# Nanobody mutations against a RelE/ParE family toxin

The target is a type II toxin-antitoxin system RelE/ParE family toxin from an unclassified Asticcacaulis.

Target sequence: MTAKLLAQARADMRQAFNFIRAENPQAADNLITAIQKSISLIETKPFIGRFDPEDNTREWSIPRWPYVIVYRVRGENIDVLRVWHTRRDRFSDN

Starting nanobody, numbered sequentially like the target: QVQLQESGGGSVQAGGSLKLSCAASGRTSTIFSTGWFRQAPGQDREFVATINLFDDIYYADSVKGRFTISRDNAKNTGYLQMNSLKPEDTAVYYCAAGPKPRPFTVSTVDYWGQGTQVTVSS

In silico complex, binder last:
């Protein structure tokens, strides 16, 4: 399966990358690498993420980072919808 | 594991336009930057343009205002629109790709295409 980063996921990644880069450029590069590794894992194991039946999405927590990848499996394709900070989403929803 | 194939090269008179395409295949999800380089006979390969996954774009000074880089993520294809072409733009154009959002140098490109000839006559 092949994953595609949708526009909002790319915008989420830009925000995270630039936020971290302001204080620690190497950590920002490490986040990019961690995201790439997680996308590769999702491509090989598309159903590994926690399923949300209401939205028909899956969540994968990026190891050692406070970010989750929200994605959807569509036939042979994977859409990466969001890459967002775990603490921010909890406060926003409630 | 990524293959890049250029197309759209050819011959045009000075002042004309061409649009190059770069189709990517293989494990393209790890490619966060794409770009174009060119090489004229007897010259070193030189940077032309780059676009990353964040839509940050950088051009060589010699092409600013005349060339436009873009991409279609659905097709895994990048484009270089070349307007107001000059004889000095004559070169083999190479698609380039890599995993980091940082601008390329020749030594930091991970994947090269085979090149497409652009010839601009007076």

All structures and outcomes here are computed predictions, and none has been measured in a laboratory.

## 1. L53W+D56S

In the binder's CDR2, Leu53 rests against the target's Met13 and hydrogen-bonds to Arg10 through the backbone, while Asp56 forms a salt bridge with the target's Arg14. With L53W+D56S, predicted binding drops steeply, and the starting design remains the running best. No reliable complex emerges. Tryptophan may be too bulky and serine gives up the charge, but their effects cannot be separated.

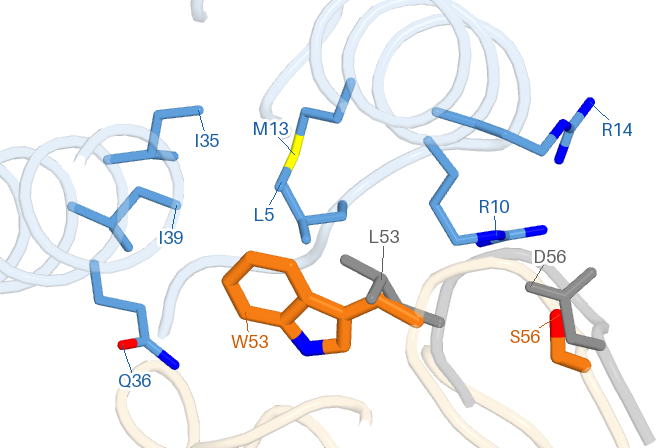
L53W+D56S beside the target's Arg10, Met13 and Arg14, with old side chains gray, new ones orange and target residues blue. Throughout, dashed lines are the polar contacts of just the one model drawn; the description keeps to bonds found in a majority of the models.

## 2. F54Y

Phe54 of CDR2 lies against the target's helical residues Met13, Arg14 and Phe17, with a backbone hydrogen bond to Arg14. The F54Y variant is predicted to associate far less readily than the running best and is discarded. Its placement becomes uncertain, perhaps because this largely nonpolar patch cannot accommodate the added hydroxyl.

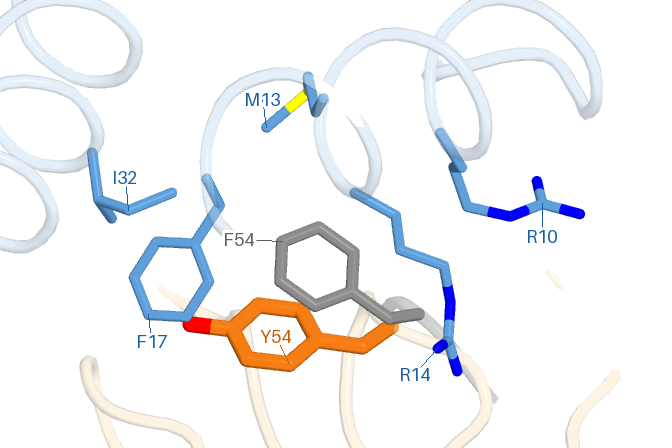
F54Y laid onto the earlier design's pose, near the target's Met13, Arg14 and Phe17.

## 3. D56Q

This trial changes only the binder's Asp56, the partner of the target's Arg14. With D56Q introduced, modelled affinity falls sharply, so aspartate stays. No dependable binding mode is found. Glutamine can hydrogen-bond but is neutral, which suggests that the negative charge matters here.

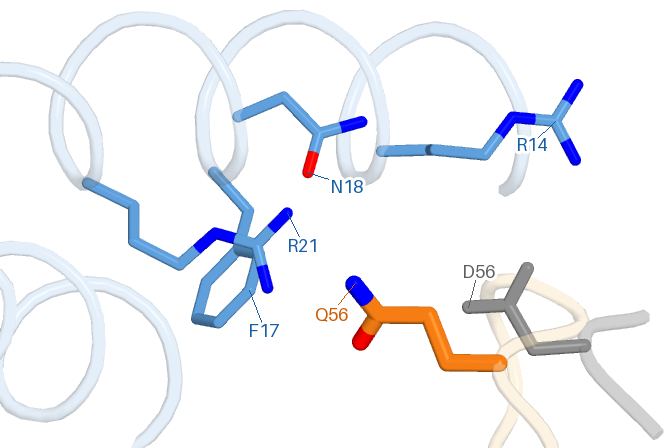
D56Q with the target's Arg14, Phe17, Asn18 and Arg21.

## 4. S29Y+D56L

Ser29 of CDR1 hydrogen-bonds to the target's Glu43, and the binder's Asp56 pairs with Arg14. In silico, S29Y+D56L looks like a major downgrade and is set aside. The binder has no convincing position on the target. Given trial 3, losing the charge at 56 could suffice, leaving the tyrosine's effect unknown.

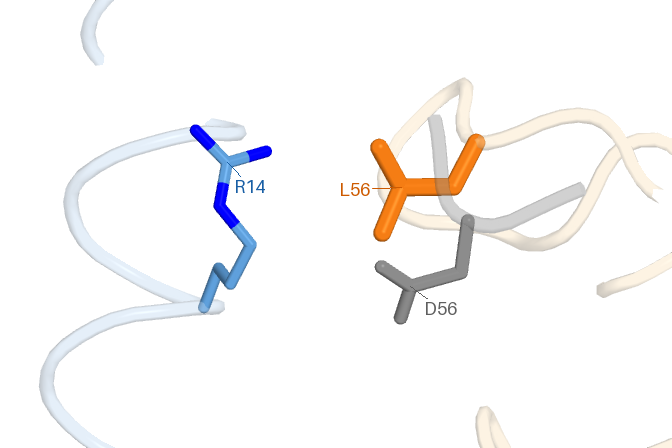
D56L beside the target's Arg14.

## 5. F54T

Threonine replaces the binder's Phe54, whose ring contacts the target's Met13, Arg14 and Phe17. Binding drops heavily in the model, and F54T is rejected. The complex is poorly defined, probably because a short, partly polar side chain cannot cover the same surface.

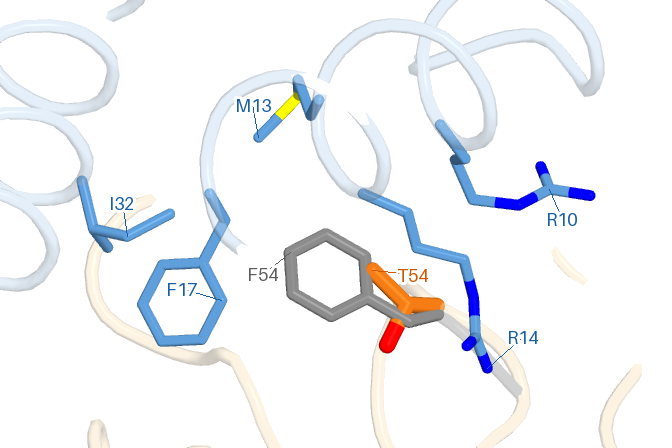
F54T laid onto the earlier design's pose, with the target's Met13, Arg14 and Phe17.

## 6. R102G

Arg102 of CDR3 forms a salt bridge with the target's Asp29. The R102G variant is expected to associate more readily and becomes the running best. Gly102 makes no lasting contact with the target, so the contacts do not explain the gain. Glycine may let this proline-rich loop settle more comfortably.

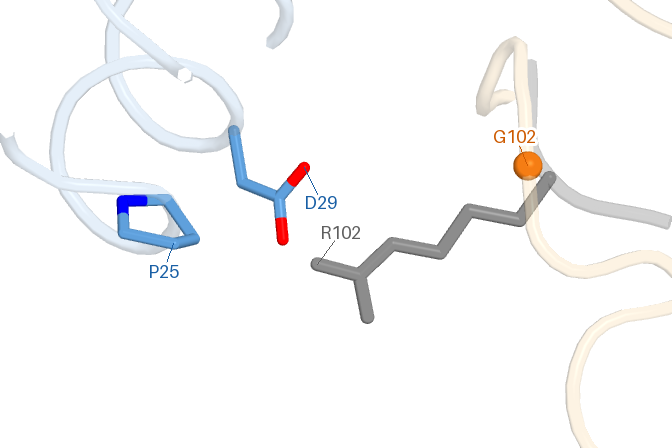
R102G near the target's Pro25 and Asp29.

## 7. F54N

The mutation F54N puts a small amide in place of the binder's ring against the target's Met13, Arg14 and Phe17. Computed affinity falls a long way, and phenylalanine is retained. The model cannot place the variant with confidence. Together, tyrosine, threonine and asparagine suggest that this site needs a large, wholly nonpolar side chain.

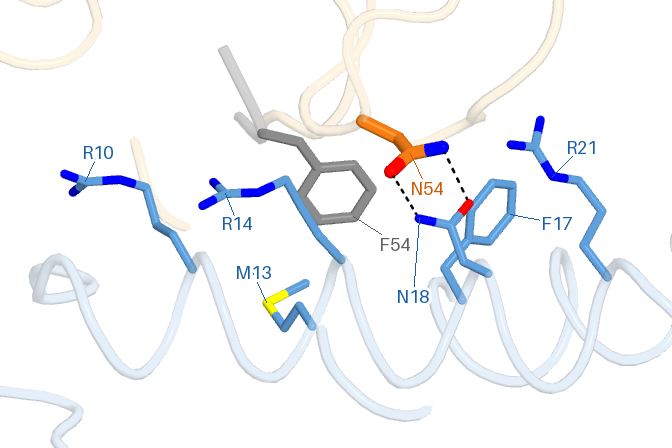
F54N among the target's Arg10, Met13, Arg14 and Phe17.

## 8. P99R

Pro99 of CDR3 makes a backbone hydrogen bond to the target's Gln36. Computationally, P99R looks like an upgrade, and it joins R102G in the running best. Arg99 keeps that bond and gains no new partner. A backbone contact can survive a change of side chain, but it does not account for the improvement.

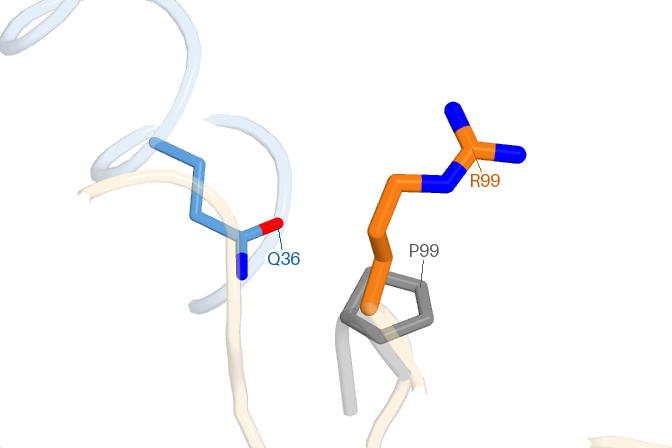
P99R beside the target's Gln36.

## 9. P101A

In the running best, Pro101 of CDR3 nestles against the target's Phe17, Asp29 and Ile32. With P101A, predicted binding drops, so proline stays. Ala101 reaches only Phe17. The proline ring probably fills this space better, and may also stiffen the loop.

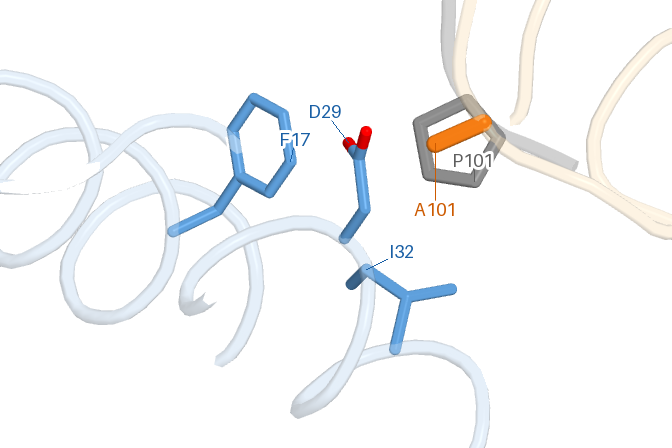
P101A with the target's Phe17, Asp29 and Ile32.

## 10. L53T+D56E

The binder's Leu53 now touches the target's Leu5, Arg10 and Met13, while its Asp56 still pairs with Arg14. The L53T+D56E variant is predicted to associate more readily, and both mutations enter the running best.

Thr53 gives up Leu5 but keeps Arg10 and Met13. Glu56 preserves the salt bridge and also lies against Arg14, and the binder's Phe54 gains contact with the target's Ile32. A smaller residue at 53 and a longer acid at 56 may seat CDR2 better, although neither can be credited alone.

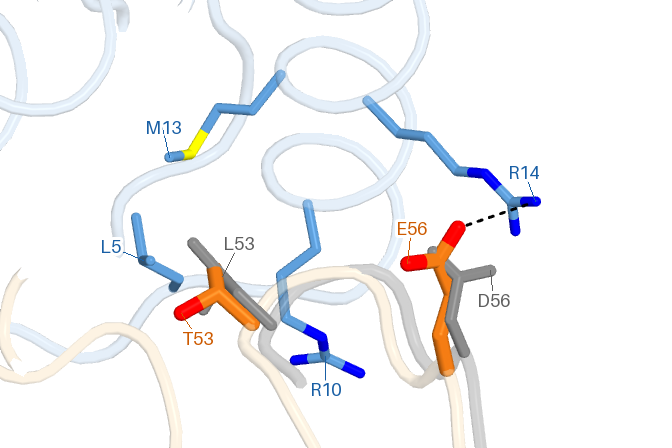
L53T+D56E with the target's Leu5, Arg10, Met13 and Arg14.

## 11. T53G

This mutation removes the side chain of the binder's Thr53, which sits against the target's Arg10 and Met13. With T53G introduced, modelled affinity falls severely, and threonine is kept. No trustworthy arrangement remains. Glycine probably leaves a gap or loosens the loop where both leucine and threonine provide support.

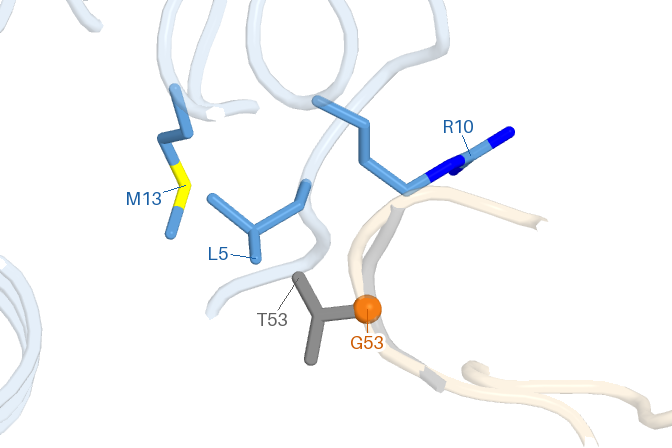
T53G near the target's Leu5, Arg10 and Met13.

## 12. F32Y+D55E

Phe32 of CDR1 contacts the target's Ile32, and Asp55 of CDR2 forms a salt bridge with the target's Arg10. In silico, F32Y+D55E looks like a large downgrade and is not adopted. Conservative as both mutations are, the docking becomes unreliable. A hydroxyl beside isoleucine, a misplaced carboxylate or both could be responsible.

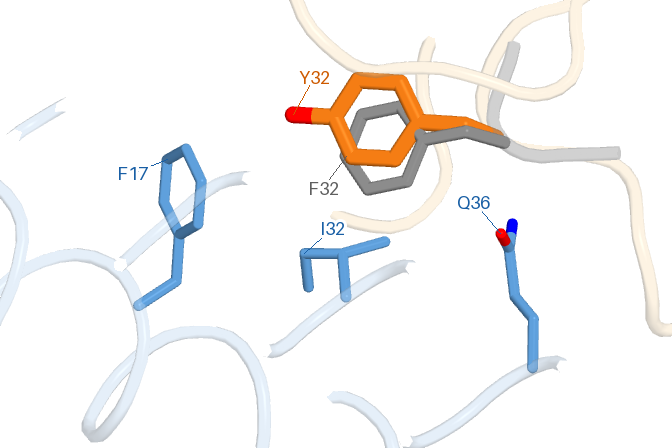
F32Y with the target's Phe17, Ile32 and Gln36.

## 13. D55F

Here only the binder's Asp55, paired with the target's Arg10, is changed. With D55F, binding drops sharply in the model, leaving the running best unchanged. No well-defined complex forms. Phenylalanine removes the charge and adds bulk, and the site probably favors a compact acid.

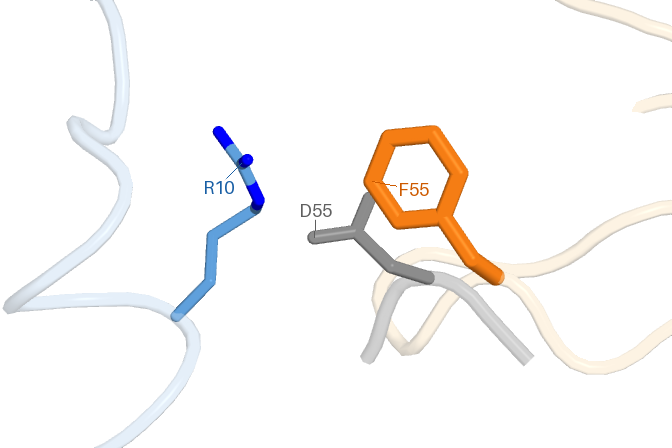
D55F beside the target's Arg10.

## 14. T53L+D55E

The binder's Thr53 touches the target's Arg10 and Met13, and its Asp55 pairs with Arg10. The T53L+D55E variant is expected to associate less readily than the running best and is dropped.

Leu53 regains the target's Leu5, but Glu55 finds no stable partner, and the binder's Pro101 leaves the target's Phe17. New salt bridges link the binder's Arg27 and Glu56 to the target's Glu43 and Arg21, respectively, and the binder's Arg71 no longer sits near the like-charged Arg10. These gains apparently fail to compensate. Glutamate may be too long at 55, though the restored leucine could also contribute.

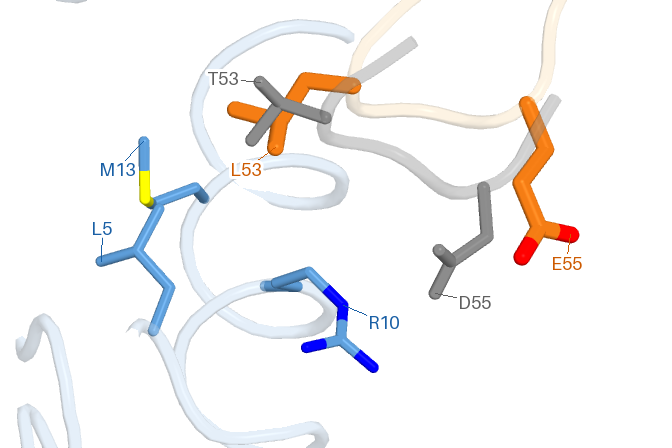
T53L+D55E with the target's Leu5, Arg10 and Met13.

## 15. S29K+P101S

The binder's Ser29 hydrogen-bonds to the target's Ser40 and Glu43, while its Pro101 rests on Phe17 and Ile32. With S29K+P101S introduced, computed affinity falls steeply, and neither mutation is kept. The binder's position is unresolved. Lysine might pair with Glu43 in principle but may be too long, and serine, like alanine in trial 9, lacks the proline ring. Either could cause the loss.

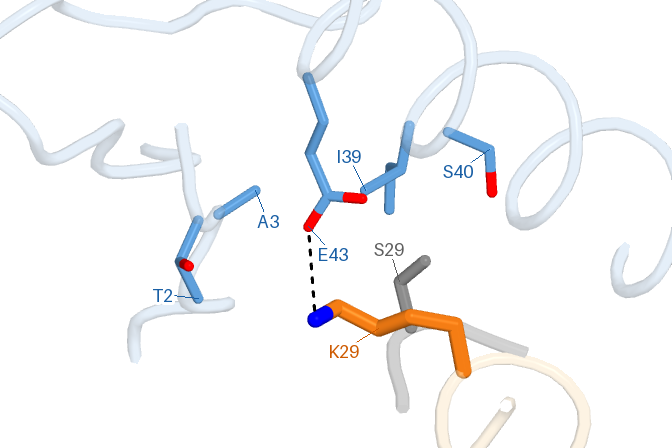
S29K near the target's Ile39, Ser40 and Glu43.

## 16. S29G+D55S

This pair removes the binder's Ser29 hydroxyl, bonded to the target's Ser40 and Glu43, and the Asp55 charge that faces Arg10. Computationally, S29G+D55S looks like a severe downgrade and is discarded.

Gly29 only grazes the target's Gln36, and Ser55 scarcely reaches Arg10. The binder's Thr53 trades its packing against Arg10 for a backbone hydrogen bond, and its Asn73 also bonds to that arginine. These new bonds seem unable to replace the lost polar contacts, although the blame cannot be divided between the mutations.

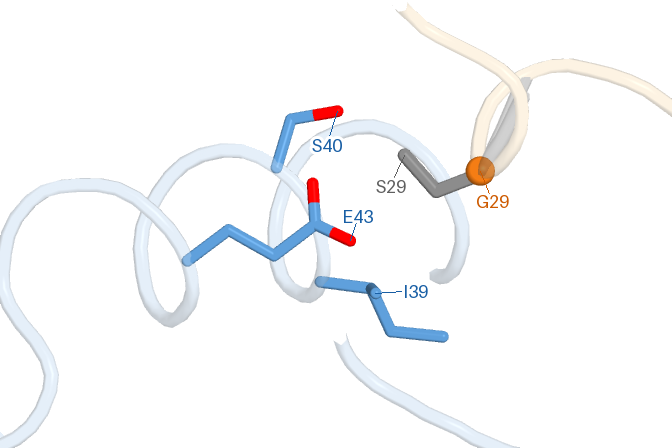
S29G near the target's Ile39, Ser40 and Glu43.

## What the predictions favor

The best design overall comes from trial 10 and carries L53T+D56E+P99R+R102G. It has a confidently modelled interface and is predicted to bind far better than the starting nanobody.

Final sequence: QVQLQESGGGSVQAGGSLKLSCAASGRTSTIFSTGWFRQAPGQDREFVATINTFDEIYYADSVKGRFTISRDNAKNTGYLQMNSLKPEDTAVYYCAAGRKPGPFTVSTVDYWGQGTQVTVSS

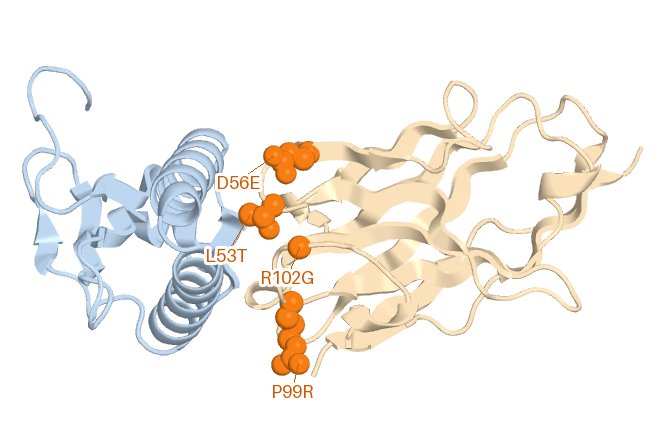
The whole final complex, with the target pale blue, the binder pale orange and side chains that differ from the start as orange spheres.

The predictions favor a nonpolar center flanked by acids in CDR2. Phe54 covers the target's Met13, Arg14, Phe17 and Ile32, while Asp55 and Glu56 pair with the target's Arg10 and Arg14. Position 55 appears to prefer aspartate, whereas 56 accepts either acid. Position 53 needs a modest side chain against Arg10 and Met13, with threonine favored in combination with Glu56.

In CDR3, the model prefers Pro101 against the target's Phe17 and Ile32, Arg99 with its backbone bond to Gln36, and Gly102, despite the lost salt bridge. In CDR1, Ser29 bonds to the target's Ser40 and Glu43, and Phe32 contacts Ile32. Both are sensible to keep, though neither is mutated alone. The binder's Thr30 and its framework residues Asn73 and Asn76 add untested hydrogen bonds, the first to the target's Gln36 and the others to Lys4.

The changes to avoid, on these predictions, are a smaller or more polar residue at 54, loss of the acid at 55 or 56, glycine at 53 and removal of the proline ring at 101.